# Fitting a minibinder to a hydrogenase maturation protease

A proline, its ring set in a helix beside an aspartate, marks the binding site on this hydrogenase maturation protease from *Prochlorothrix hollandica*. Leucines and a phenylalanine lie nearby, bordered by polar loops.

Target sequence: MGKTLGKTLIIGYGNTLRQDDGVGYGMAETVAEWGLPGVTCRSVHQLTPDLALLLVEVEQVIFIDVFRWQGEPGDRPSYRVEPVAVGGTRNPVGHSCNPRSILALGRSLFGATCTATWLLIPGQDFGFGETLSPLTIAAQAEALAYLNAILIPDAPS

Starting 65-residue minibinder: GESFSEILINFLEQVLRDMPRMSPESLRLIIRAFERIKEKFNPEELAIFRRVRRAIKRYLRRRRR

Predicted structure:
Amino acid sequence: MGKTLGKTLIIGYGNTLRQDDGVGYGMAETVAEWGLPGVTCRSVHQLTPDLALLLVEVEQVIFIDVFRWQGEPGDRPSYRVEPVAVGGTRNPVGHSCNPRSILALGRSLFGATCTATWLLIPGQDFGFGETLSPLTIAAQAEALAYLNAILIPDAPS
Amino acid sequence: GESFSEILINFLEQVLRDMPRMSPESLRLIIRAFERIKEKFNPEELAIFRRVRRAIKRYLRRRRR
């Protein structure tokens, strides 16, 4: 029983000048290099409302973002996969669009029916710079392996 | 919950706010998407859309140089 390919949109977002905050952006660039049929990638610094239009043409969207790791010493942080619930269409004052509002806009205005998922990567360092911390690099590698496993159909080769 | 008018206005406000961070192609795509659904708009909604469309087109003209 083979895996069915569907149209998937990958949206990786974050500020590439703030160390680990750039991991989502960079991961979407990496997945784009895989050249997978049926997978469209967008790397952006901020989510904007036009992304809601892209949801109409896909079966699923995966938003890749960072979360601030605040766990205990000795814990090993891992990536998290969580569903995106439909939220209200308003953003908090002073904040850019978020996945919940983009999903709500796509569904309500344009008839989008895709599923939406957060892929959340633990981040530790958020200072000025483009270098990811060792913690985030390790979690990114695991999350990329996860994406590879779910996006590439089972094949003999 | 949110009415259609509220949803439309929220979207259009977000477009106006985020316009400097959006590509010309994205802005044109938004206009085209709304042209397809404007038959659902009541007169107030249509008037608001037309004003926002005009603002977007003015912005695009300024960016061409």

All structures were computed, and every verdict on binding was drawn from those models rather than from measurement. Substitutions always refer to the binder, and each variant was built from and compared with the incumbent, the best design so far.

## The connecting loop and second helix

M22K replaced a methionine in the binder's loop that rested against target T48, P49 and D50. It seemed to diminish predicted affinity sharply, and the starting design remained the incumbent. The lysine variant could not be placed on the target with confidence. Despite the nearby aspartate, a charged amine was probably a poor substitute for nonpolar packing.

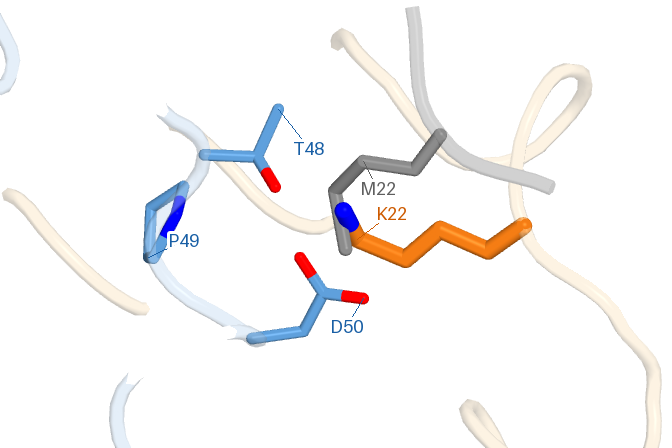
M22K beside target T48, P49 and D50, with the old side chain gray, the new one orange and target residues blue. In every panel, a dashed line is a polar contact in that particular model; some don't hold up in repeat predictions, and the text doesn't count them.

A33Y enlarged an alanine that touched target L53 and F110. When it was introduced, the modelled complex was tighter, and this variant became the incumbent. Tyrosine kept both contacts and added a hydrogen bond to the backbone of target L109, although binder E2 lost some contact with target G88 and T89. The ring plausibly covered more hydrophobic surface while its hydroxyl found a polar partner.

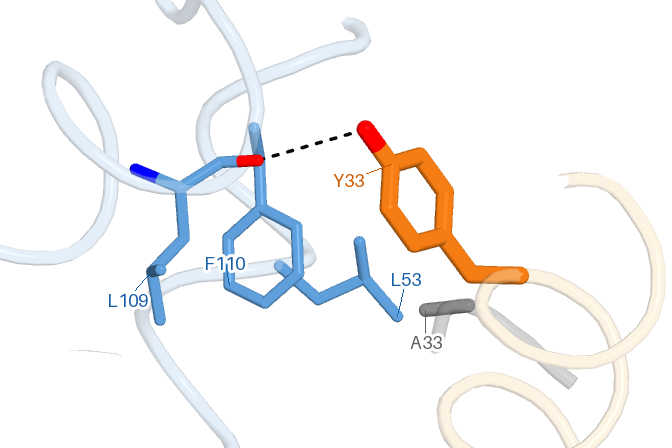
A33Y with target L53, L109 and F110.

In E2R+I7V+S26N+L29F, binder E2 had bonded to target T89 and R90, I7 had touched T89, S108 and L109, S26 had hydrogen-bonded to D50, and L29 had grazed L53 and L54. Predicted binding afterward was much weaker, so the set was discarded. Binder N26 kept the hydrogen bond and F29 met target L53, but V7 retained only L109, and R2 faced the like charge of R90. Repulsion and lost packing were plausible causes, though neither was isolated.

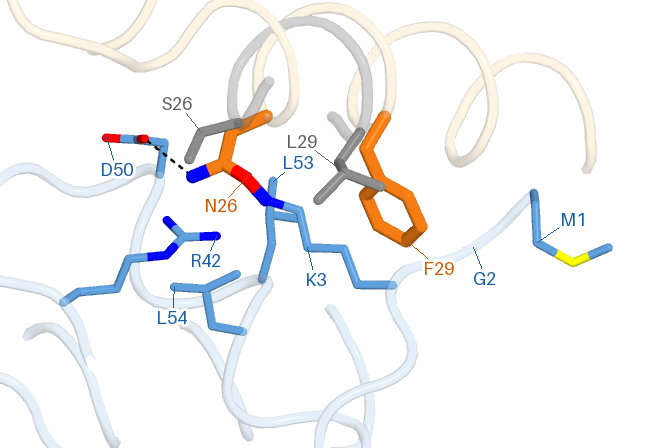
S26N and L29F near target D50, L53 and L54.

## Around the proline and aspartate

V15N altered a valine that only brushed target P49. As a result, computed affinity decreased steeply, and valine stayed. Asparagine made marginal contact with target P49 and D50, while binder M22 lost its packing against P49. A polar amide may have disturbed the nonpolar cluster around the proline.

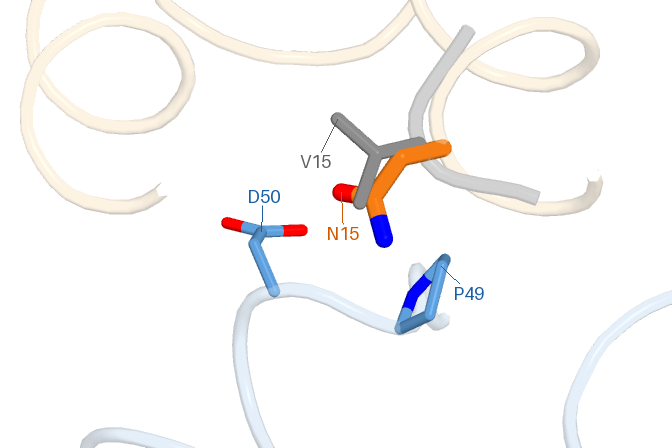
V15N beside target P49 and D50.

S26N was next tried alone, replacing the serine hydrogen-bonded to target D50. The variant's predicted affinity increased, making it the incumbent. Asparagine kept the same partner, and binder L8 gained contact with target L109. The longer side chain may have met the carboxylate at a better angle, though the contacts did not establish this. A useful substitution had evidently been masked in the earlier combination.

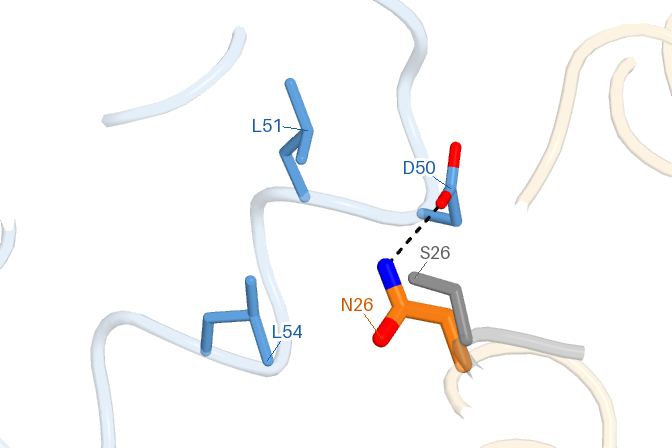
S26N with target D50, L51 and L54.

G1S+F11V+R21K+N26H changed binder G1, which had no steady partner; F11, which lay against target P49, L105, L109 and F110; R21, which touched Q46; and N26, which bonded to D50. The prediction, in short, was far worse binding, and the incumbent stood. No reliable binding arrangement emerged. Shrinking the phenylalanine could have hollowed out the hydrophobic center, but the other substitutions may have contributed.

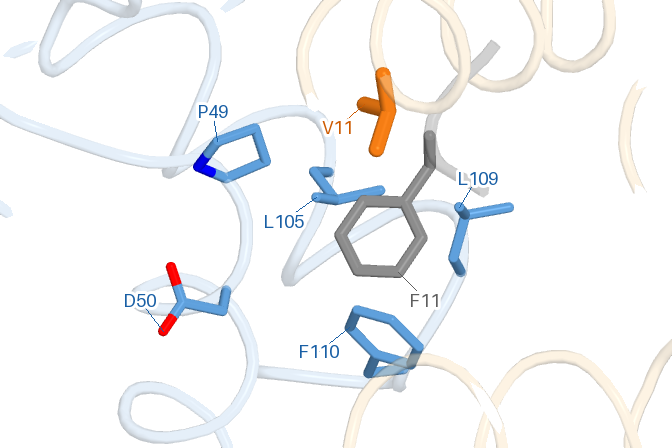
F11V among target P49, D50, L105, L109 and F110.

## Along the first helix

In Q14M+R21Y+Y59E+R64A, binder Q14 had packed against target P49 and R21 against Q46, while the two third-helix residues had no steady target contact. The set seemed to enhance predicted affinity, and all four substitutions passed into the new incumbent. Binder M14 reached target L105 as well as P49, and Y21 stayed on Q46. Binder N10 gained packing with target R90, and D18 with T48 and P49, while L8 loosened from L109. Methionine's nonpolar reach offered a reasonable explanation, but its share was not separated.

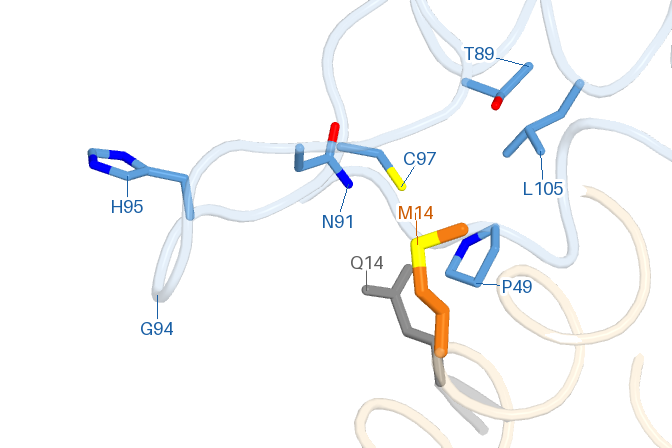
Q14M near target P49, T89, N91, C97 and L105.

Y21M replaced the tyrosine resting on target Q46. With this substitution, the modelled complex was essentially no different, and tyrosine was retained. Methionine touched target T48 as well as Q46, suggesting that neither an aromatic ring nor extra contact mattered much here.

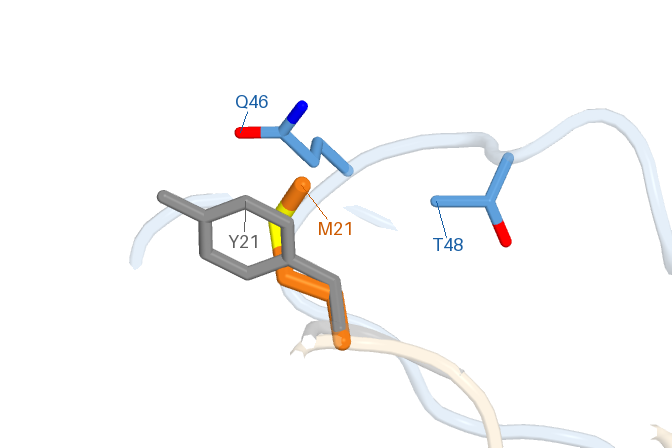
Y21M beside target Q46 and T48.

M14Q+Y21R+N26S+Y33A restored four starting residues. Binder M14 had touched target P49 and L105, Y21 had met Q46, N26 had bonded to D50, and Y33 had covered L53 and F110. Computed binding after the reversion was far weaker, and it was not adopted. Binder Q14 hydrogen-bonded to target N91 and the T89 backbone, and R21 to Q46, while S26 and A33 kept their predecessors' partners. However, Q14 did not reach target L105, and binder E2 lost its salt bridge to R90. The added hydrogen bonds apparently could not repay the combined losses.

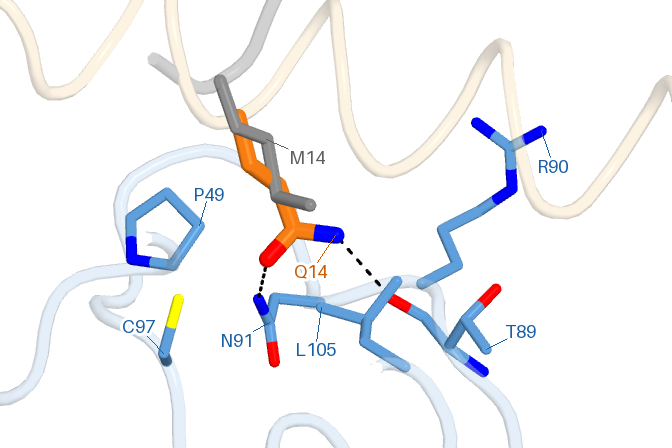
M14Q near target P49, T89, N91 and L105.

## The leucine-rich patch

F4L trimmed a phenylalanine packed against target L109. Predicted affinity held, and the incumbent was unchanged. Leucine only skimmed target S108 and L109, so the ring's contact was probably dispensable.

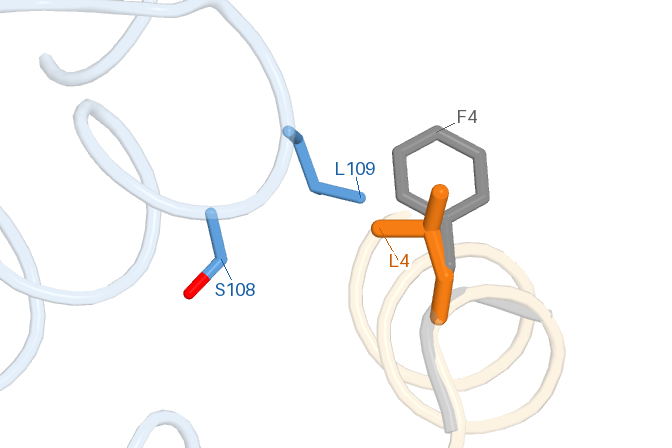
F4L beside target S108 and L109.

In L8F+F11N+Y21V+Y33E, binder L8 had grazed target L109, F11 had spanned P49, L105, L109 and F110, Y21 had touched Q46, and Y33 had covered L53 and F110. The variant's predicted affinity decreased drastically, and it was set aside. The model found no dependable placement for it. Putting an amide and a carboxylate where aromatic rings had met hydrophobic surface was a likely cause, although individual effects remained unknown.

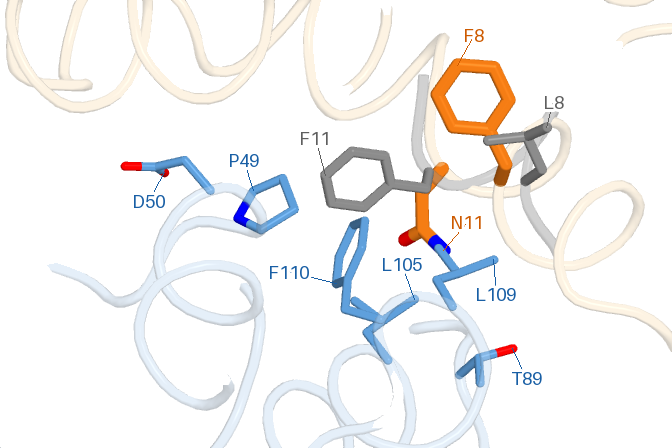
F11N and L8F, laid onto the earlier design's pose, near target P49, L105, L109 and F110.

L8Q changed only the leucine that lightly touched target L109. The short version was likely worse binding, so leucine stayed. Glutamine actually packed against target L109, so the amount of contact did not explain the loss. Its amide may have been unsuited to nonpolar surroundings.

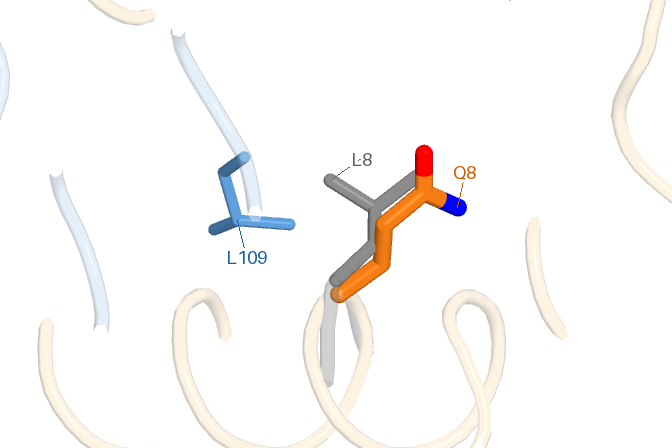
L8Q beside target L109.

V15I lengthened the valine at the edge of target P49. It seemed to leave predicted affinity intact and was not carried forward. Isoleucine packed against target P49 and D50. Taken with V15N, this suggested that nonpolar character mattered more here than additional contact.

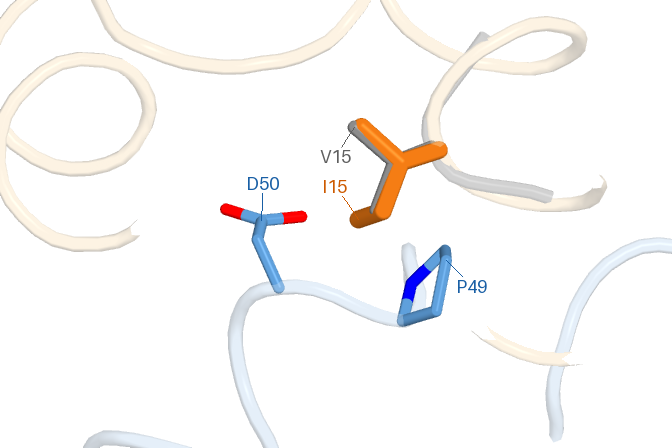
V15I with target P49 and D50.

I7Y replaced an isoleucine seated against target T89, S108 and L109. When it was introduced, the modelled complex was weaker, and the incumbent remained. Tyrosine exchanged target T89 for A104, while hydrogen bonds from binder E2 to target T89 and binder N10 to target R90 disappeared. The bulky ring may have unsettled contacts with that target loop.

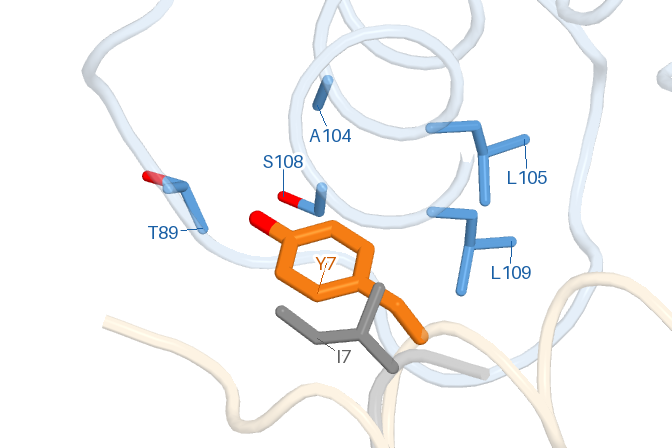
I7Y near target T89, A104, S108 and L109.

## The margins of the site

Y21S removed the ring lying on target Q46. Predicted binding afterward was about the same, and tyrosine was kept. Serine hydrogen-bonded to target Q46 instead, further evidence that this position accepted quite different chemistries.

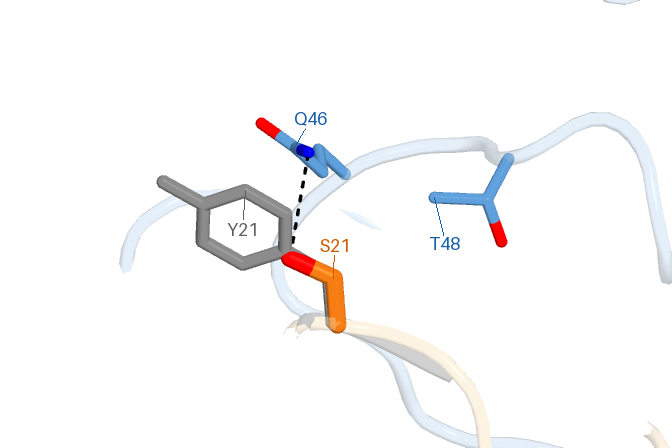
Y21S beside target Q46 and T48.

E2D shortened the glutamate that hydrogen-bonded to target T89 and both packed against and formed a salt bridge with R90. Computed affinity held after the change, leaving the incumbent in place. Aspartate preserved only the salt bridge, which suggested that charge counted for more than length.

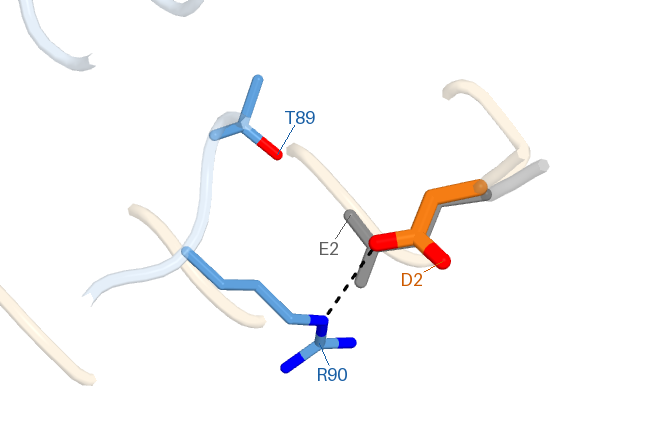
E2D with target T89 and R90.

I30L replaced an isoleucine touching target D50 and L53. The variant's predicted affinity was maintained, and isoleucine stayed. Leucine lost target L53, while binder N26 gained packing with L54, perhaps an even trade.

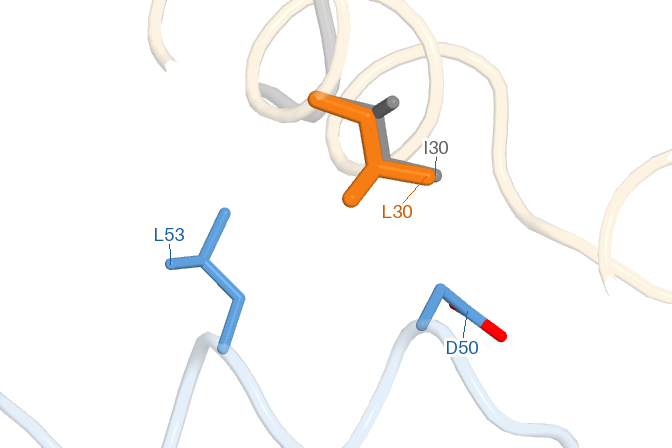
I30L beside target D50 and L53.

## What the target favors

The best design carried Q14M+R21Y+S26N+A33Y+Y59E+R64A. It had a confidently modelled interface and was predicted to bind far better than the start.

Final sequence: GESFSEILINFLEMVLRDMPYMSPENLRLIIRYFERIKEKFNPEELAIFRRVRRAIKRELRRRAR

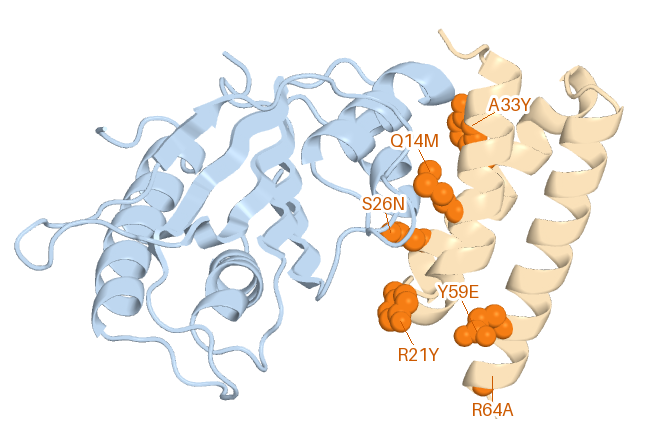
The final complex, with the target pale blue, the binder pale orange and side chains that differ from the start as orange spheres.

The predictions favored nonpolar coverage of target P49, L53, L105, L109 and F110. Binder F11 spanned most of this surface, with M22 against the proline and Y33 over L53 and F110. Binder M14 extended the coverage, although neither it nor F11 was tested alone. Aliphatic residues suited binder positions 7, 8 and 15.

Among polar contacts, the models preferred asparagine to serine at binder position 26, facing target D50, and accepted either acidic residue at position 2, facing target R90. Binder positions 4, 21 and 30 tolerated the single substitutions tried.

The predictions argued against lysine at binder position 22, polar amides at 8 and 15, and tyrosine at 7. More tentatively, since the evidence came from combinations, they discouraged positive charge at position 2 and loss of the aromatic rings at 11 and 33.